# Designing a minibinder against Pseudomonas profilin

The target was profilin from Pseudomonas: MSWQAYVDNNLVGTGFVSQGAILGLDGSTWASSPGLCIAPDQIKPVADGLAGILDLGELLKKGLTVNFKKYLVVSPPDSKIITGRGYGDGIVITKTKHSIIVGFHYDSMAPGKCASAVEKLADELIELGY

The starting binder was: MRRRRRRLRRLRREILEREDGFYELGRIVEEIARRRDPELARELIEVVEEVLEEVKEELRRNPDDEDIEELVRQLEIALNHLRNLYRQISQ

Predicted starting complex, target first:
């Protein structure tokens, strides 16, 4: 299965994720929904924080800017999944051994189901060695 | 075409006034990608280039303003993404 098929089927295809992406730990995009703008400078610090390499304190205070929007982090500091709230939508981020998985959801979608879809994909990739 | 130009002028104003212009920019970029519309991509590139020039001039007048510096960085990221998209859909 291609990386784009994971995004299209296992994230967006669930109906609980409006747009999604899978990136390498360096922040380079492996696959994404059309039109998403996620730069390495924006996403790599999140992955480093999830890995324990970087303190997430300033990210939690300042928020996260990706895809033309600022998101306020609302997840607990020790969470293995970062969740954030933006204007009209939300974001969910987690990492695997070699990748970063990002999911977005509209306010009309259930944030918990978006997070579950992202977690399930992350678990699948981890089982495959990614 | 007239609706498209009016939309782009409004976007320019919103970015320069530091409102929700970034959200509208993102929506137009998504539309370009979905519809594979190279003409809209080219027009948006021109607008973003013009706005970036104006914001860079403002940064020169206020070199310590972190909000202006961040806006320049975000516009440069957006412009690079948009140029790559334009090349992709023009083939």

All structures and outcomes here came from computed predictions of the interface, and none was tested by experiment.

Step 1. Tryptophan in place of Phe22, together with serine in place of Tyr23, was predicted to weaken binding. In the starting design, these helix 2 residues had packed against the target, Phe22 on Phe68 and Tyr23 on Lys69 and Tyr87. The variant could not be placed with confidence. Either the larger ring or the missing one may have been responsible. The starting design remained the parent, the design on which the next edit was made.

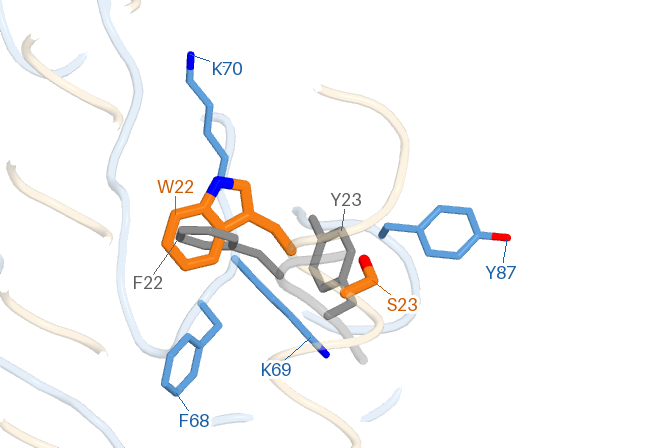
Tryptophan at binder position 22 and serine at 23, with old side chains gray, new ones orange and target Phe68, Lys69 and Tyr87 blue. Only one of the repeated predictions is pictured each time, with dashes for its possible hydrogen bonds; some don't hold up in repeat predictions, and the text doesn't count them.

Step 2. With arginine in place of Ala33, predicted affinity fell. The alanine, on helix 2, had rested against target Pro34, and the variant had no reliable pose. A long, charged side chain probably suited this small nonpolar contact poorly, and alanine stayed.

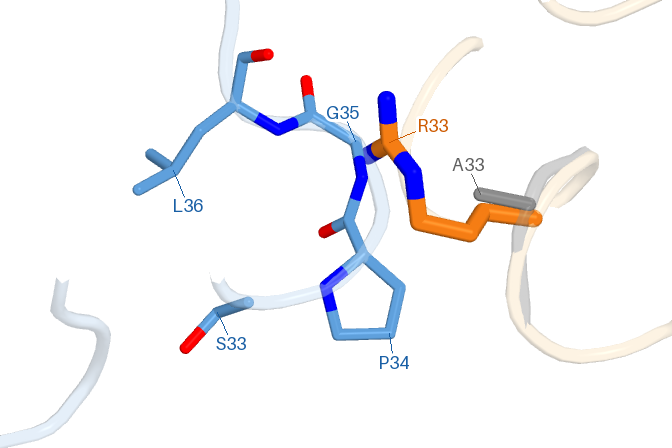
Arginine in place of Ala33, overlaid on the parent's pose near target Pro34 and Gly35.

Step 3. Leucine in place of Gly26 gave a predicted loss and was dropped. The glycine, also on helix 2, had only grazed target Phe68. With leucine, the binder's placement became uncertain, perhaps because the branched side chain needed more room than was available.

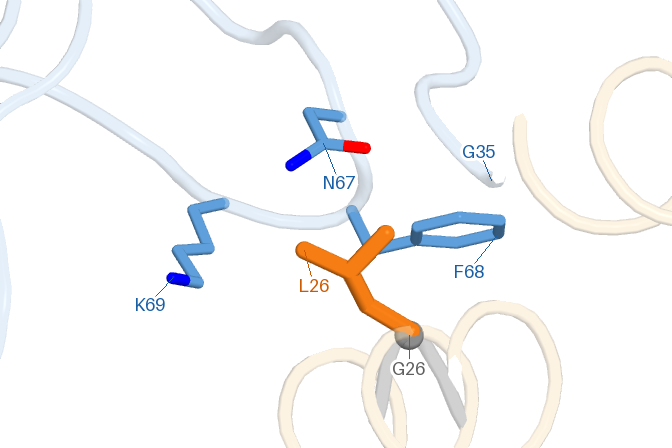
Leucine in place of Gly26, overlaid on the parent's pose near target Phe68 and Lys69.

Step 4. Alanine in place of Gly26 was predicted to strengthen binding. Its methyl group packed on target Phe68, apparently filling a gap too small for leucine; alanine also favors a helix more than glycine does. Binder Tyr23 and His81 gained hydrogen bonds to the backbone of target Tyr87 and Gly35, respectively, while binder Gln74 lost its bond to target Gln42. This variant became the parent.

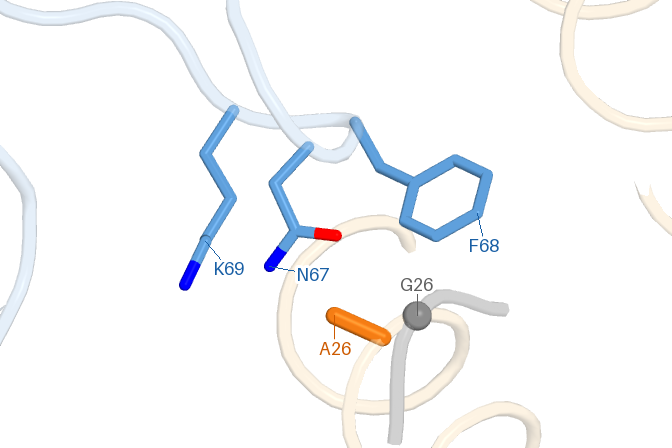
Alanine in place of Gly26, beside target Asn67, Phe68 and Lys69.

Step 5. Predicted affinity rose with arginine in place of Ile77, on helix 4. The isoleucine had only brushed target Cys37 and Gln42 in the parent. Arginine packed against both and formed a salt bridge with target Asp41, so its reach and positive charge likely explained the gain. Binder Tyr23 also came against target Gly88 and lost its hydrogen bond to Tyr87. The arginine was carried forward.

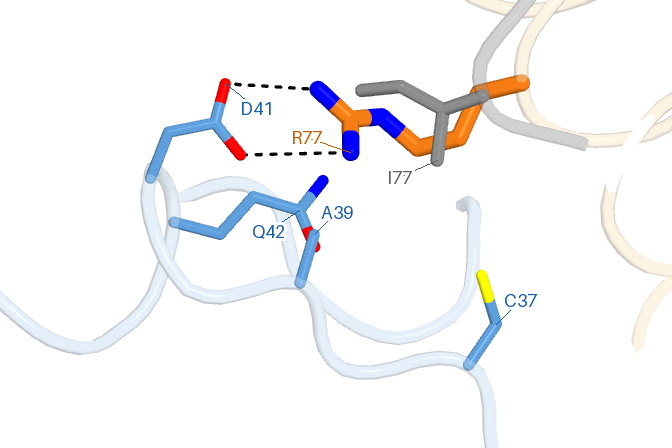
Arginine in place of Ile77, with target Cys37, Asp41 and Gln42.

Step 6. Glutamate in place of Asp20, combined with phenylalanine in place of His81, was superior by the score. On helix 4, histidine had packed on target Cys37 and Phe68 and hydrogen-bonded to the Gly35 backbone. Phenylalanine gave up that bond but packed across Gly35, Leu36, Cys37 and Phe68, a largely nonpolar surface suited to a hydrophobic ring. In a binder loop, Glu20 kept the aspartate's packing on target Tyr87 without its hydrogen bond, and binder Tyr23 left target Gly88. Neither edit was tested alone, so the credit could not be divided, and both entered the parent.

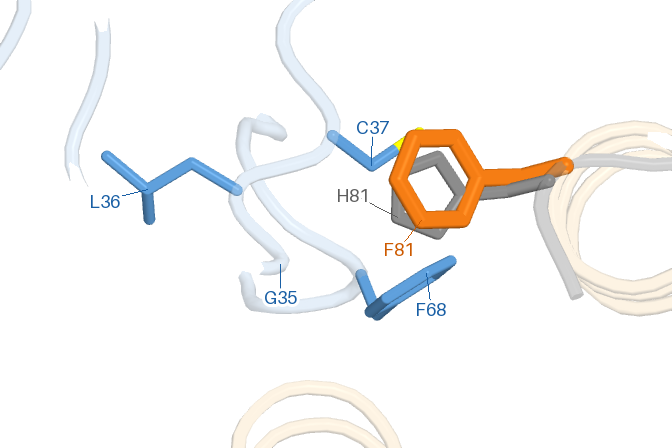
Phenylalanine in place of His81, with target Gly35, Leu36, Cys37 and Phe68.

Step 7. Phenylalanine in place of Tyr23 and tyrosine in place of Leu25 produced a large predicted loss. In this parent, Tyr23 had packed on target Lys69, Gly86 and Tyr87 and hydrogen-bonded to the backbone of Lys70 and Tyr87, while Leu25 had lain against target Phe68. The variant found no dependable pose. Removing a hydroxyl or crowding Phe68 could each have contributed, and neither edit was kept.

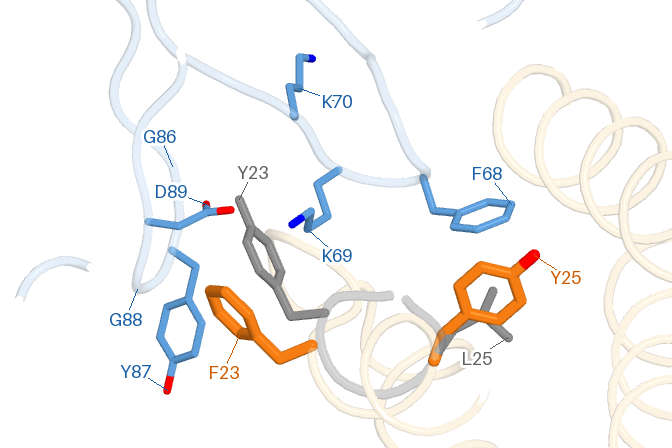
Phenylalanine at binder position 23 and tyrosine at 25, overlaid on the parent's pose near target Phe68, Lys70 and Tyr87.

Step 8. With proline in place of Glu20 and leucine in place of Ala26, predicted affinity fell sharply, and the parent stood. Glu20 had contacted target Tyr87, and Ala26 had by then settled against target Lys69. No convincing complex emerged. Leucine at 26 had already fared poorly alone, which again suggested crowding, though proline may also have constrained the loop.

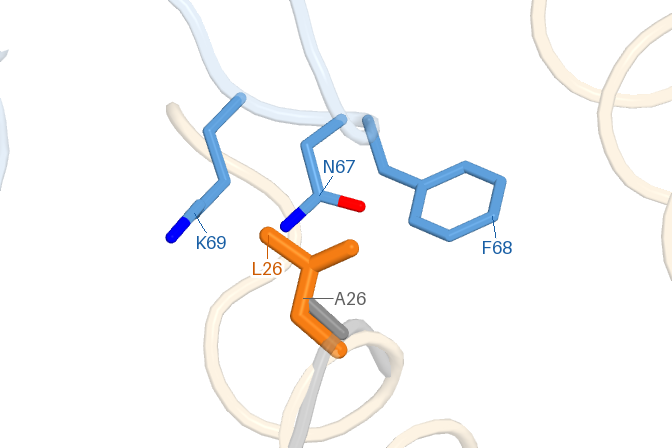
Leucine in place of Ala26, overlaid on the parent's pose near target Phe68 and Lys69.

Step 9. Isoleucine in place of Glu20, paired with histidine in place of Gln74, was far inferior by the score and was set aside. Glu20 had packed on target Tyr87, whereas Gln74, on helix 4, had made only glancing contact with target Thr65 and Phe68. The variant's pose was uncertain, leaving open whether the hydrophobic loop residue or the rigid histidine ring mattered more.

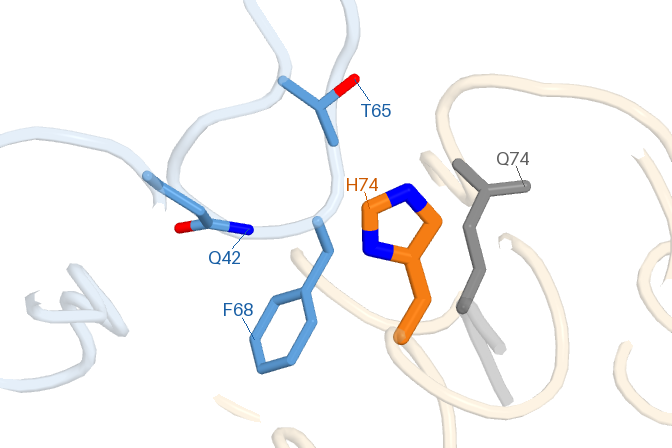
Histidine in place of Gln74, near target Gln42, Thr65 and Phe68.

Step 10. Phenylalanine in place of Tyr23, this time alone, was predicted to weaken binding greatly. The ring still packed on target Lys69 and touched Gly88, but it left Gly86 and Tyr87 and made no hydrogen bonds to the target backbone. Binder Leu25 and Val29 also came away from target Phe68. Since the side chains differ only by a hydroxyl, that group probably helped seat helix 2, and its removal could have accounted for step 7. Tyrosine was retained.

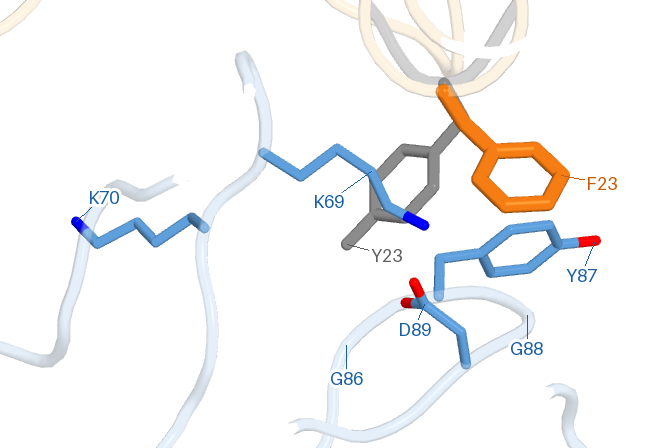
Phenylalanine in place of Tyr23, with target Lys69, Lys70, Tyr87 and Gly88.

Step 11. A steep predicted loss followed lysine in place of Val29 and asparagine in place of Glu30. On helix 2, Val29 had packed on target Gly35 and Phe68, while Glu30 had just skimmed target Gln19, Pro34 and Gly35. The variant had no reliable placement. Putting a charge into the valine's nonpolar contact was a plausible cause, but the edits were not separated, and both were discarded.

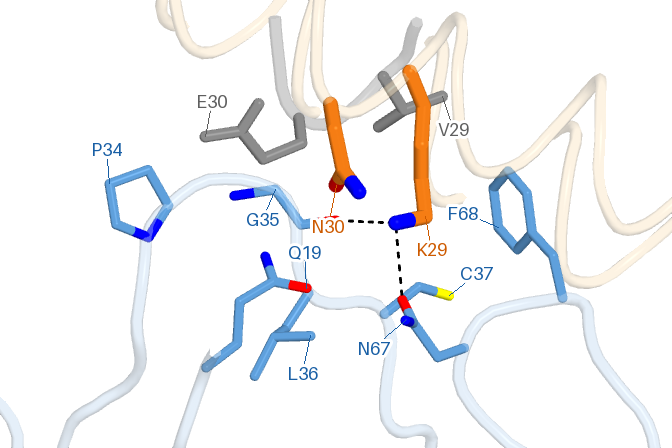
Lysine at binder position 29 and asparagine at 30, near target Pro34, Gly35 and Phe68.

Step 12. Serine in place of Gln74 left predicted affinity essentially unchanged. The glutamine's faint contacts with target Thr65 and Phe68 gave way to no consistent contact, suggesting that they had contributed little. The parent kept its glutamine.

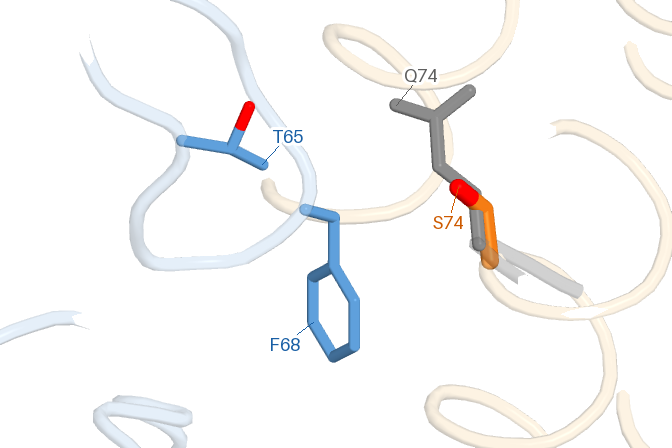
Serine in place of Gln74, near target Thr65 and Phe68.

Step 13. Tryptophan in place of Ala26 and isoleucine in place of Phe81 lowered predicted affinity markedly. Ala26 had contacted target Lys69, and Phe81 had covered target Gly35 through Cys37 and Phe68. The binder now adopted a different pose, with Trp26 on target Val74 through Pro77 and Ile81 on target Leu60. The original fit may have been unable to absorb so much bulk at 26, the loss of the ring at 81, or both. The parent was unchanged.

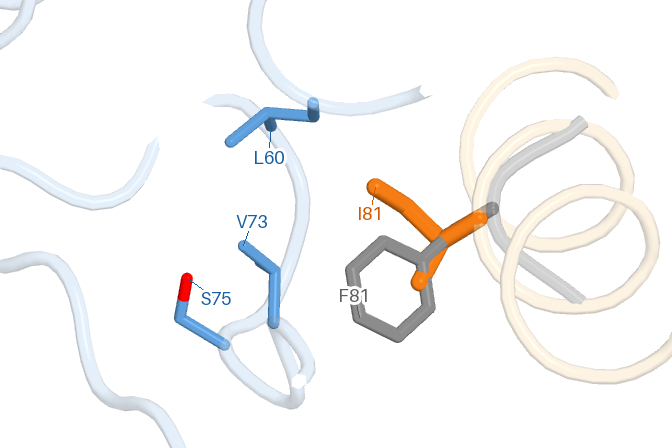
Isoleucine in place of Phe81, with the parent laid onto the variant's pose near target Leu60, Val73 and Ser75.

Step 14. Leucine in place of both Glu20 and Phe81 was much inferior by the score and was not adopted. The parent's contacts, from Glu20 to target Tyr87 and from Phe81 to the patch around target Cys37, gave way to an uncertain pose. Leucine is hydrophobic but lacks a flat aromatic face, which may have mattered at 81, although the loop edit could equally have been the cause.

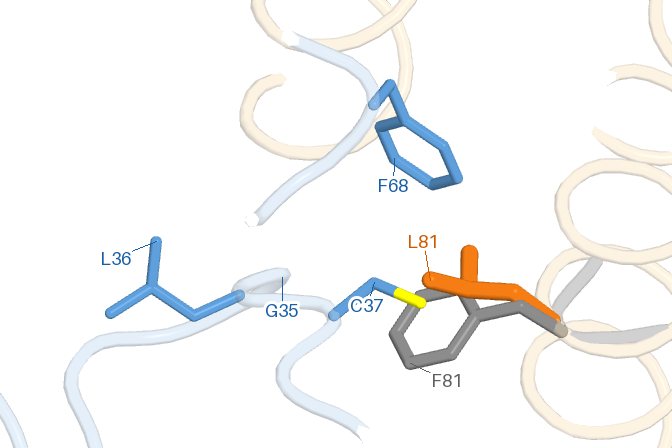
Leucine in place of Phe81, overlaid on the parent's pose near target Gly35, Leu36, Cys37 and Phe68.

Step 15. Predicted affinity dropped heavily with glutamine in place of Tyr23, so tyrosine stayed. Glutamine can form hydrogen bonds, yet it yielded no credible pose where tyrosine had packed along target Lys69, Gly86 and Tyr87 and bonded to the backbone. Read with step 10, this suggested that the site needed the ring and the hydroxyl together.

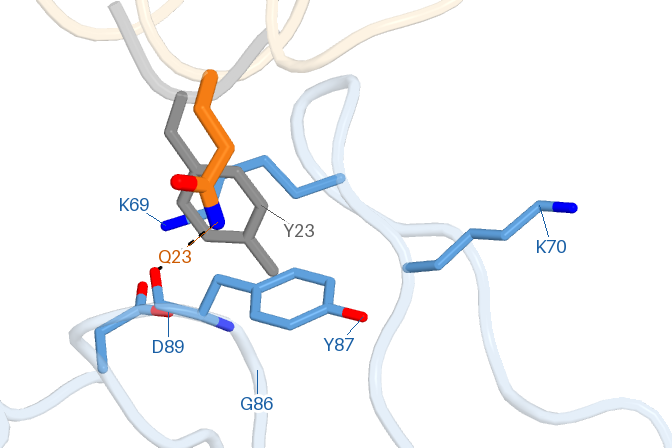
Glutamine in place of Tyr23, near target Lys69, Lys70 and Tyr87.

Step 16. Methionine in place of both Glu30 and Phe81 brought a large predicted loss and was rejected. Glu30 had lain at the edge of the interface near target Gln19 and Pro34, while Phe81 had packed broadly around target Cys37. The variant could not be positioned confidently. A flexible chain may have been a poor substitute for the ring, but every replacement of Phe81 had come with another edit.

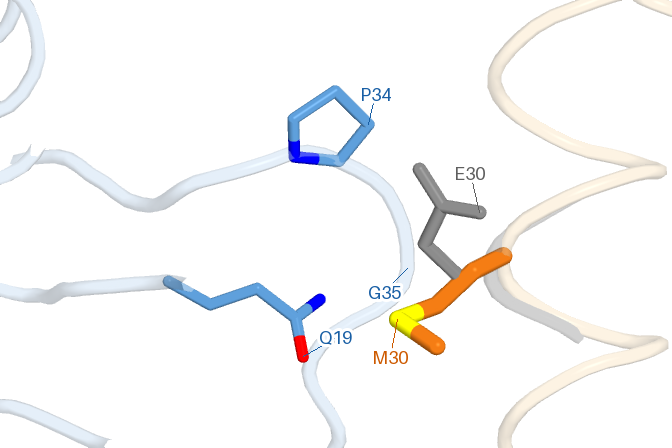
Methionine in place of Glu30, overlaid on the parent's pose near target Gln19, Pro34 and Gly35.

Step 17. Serine in place of Met1, with aspartate in place of Glu70, gave a predicted gain. Neither position, at the binder's N terminus and on helix 4, touched the target consistently before or after. Elsewhere, binder Tyr23 regained target Gly88, and binder Gln74 formed a hydrogen bond to the backbone of target Phe68. Any effect was presumably indirect, as the edited residues' contacts did not explain it. The pair became part of the parent.

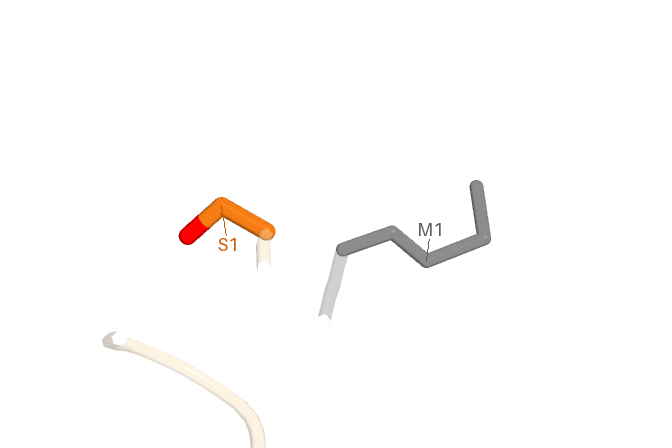
Serine in place of Met1, with no target residue close enough to be drawn.

Step 18. Lysine in place of Leu71 made no clear difference to predicted binding and was not kept. Neither side chain at this helix 4 position made lasting contact with the target. Binder Tyr23 gained a hydrogen bond to the backbone of target Lys70 but left Gly88, binder Gln74 packed on target Thr65, and binder Leu25 and Val29 lost target Phe68. These shifts may have offset one another.

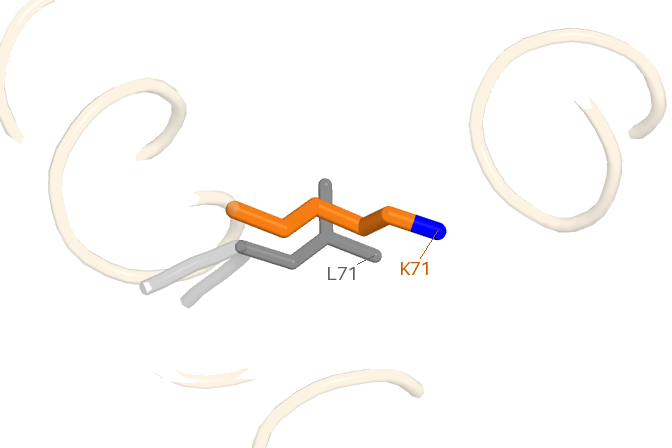
Lysine in place of Leu71, with no target residue close enough to be drawn.

The best design was the one from step 17, carrying Ser1, Glu20, Ala26, Asp70, Arg77 and Phe81. It was far superior to the start by the score, and its interface was predicted with confidence.

Its sequence was: SRRRRRRLRRLRREILEREEGFYELARIVEEIARRRDPELARELIEVVEEVLEEVKEELRRNPDDEDIEDLVRQLERALNFLRNLYRQISQ

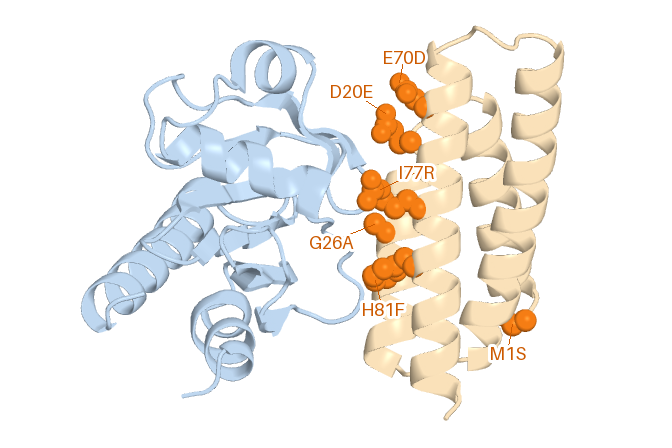
The final complex, with the target pale blue, the binder pale orange and side chains that differ from the start as orange spheres.

The predictions favored a binder that surrounded target Phe68 with nonpolar side chains from helices 2 and 4: Phe22, Leu25, Val29, Ala78 and Phe81. Phenylalanine at 81 also covered target Gly35 through Cys37, and its apparent advantage rested on paired edits. Tyrosine was strongly preferred at 23, along target Lys69 and Tyr87 through Asp89, although its backbone hydrogen bonds came and went and were absent from the final model. The predictions also favored small alanines at 26 and 33, against target Lys69 and Pro34, and arginine at 77 to pair with target Asp41. Glu20 packed on target Tyr87, while position 74 tolerated serine as well as glutamine.

The clearest things to avoid were bulk at 26, arginine at 33 and loss of either the ring or the hydroxyl at 23. With less certainty, because other edits accompanied them, the predictions also disfavored lysine at 29, nonpolar residues at 20 and nonaromatic residues at 81.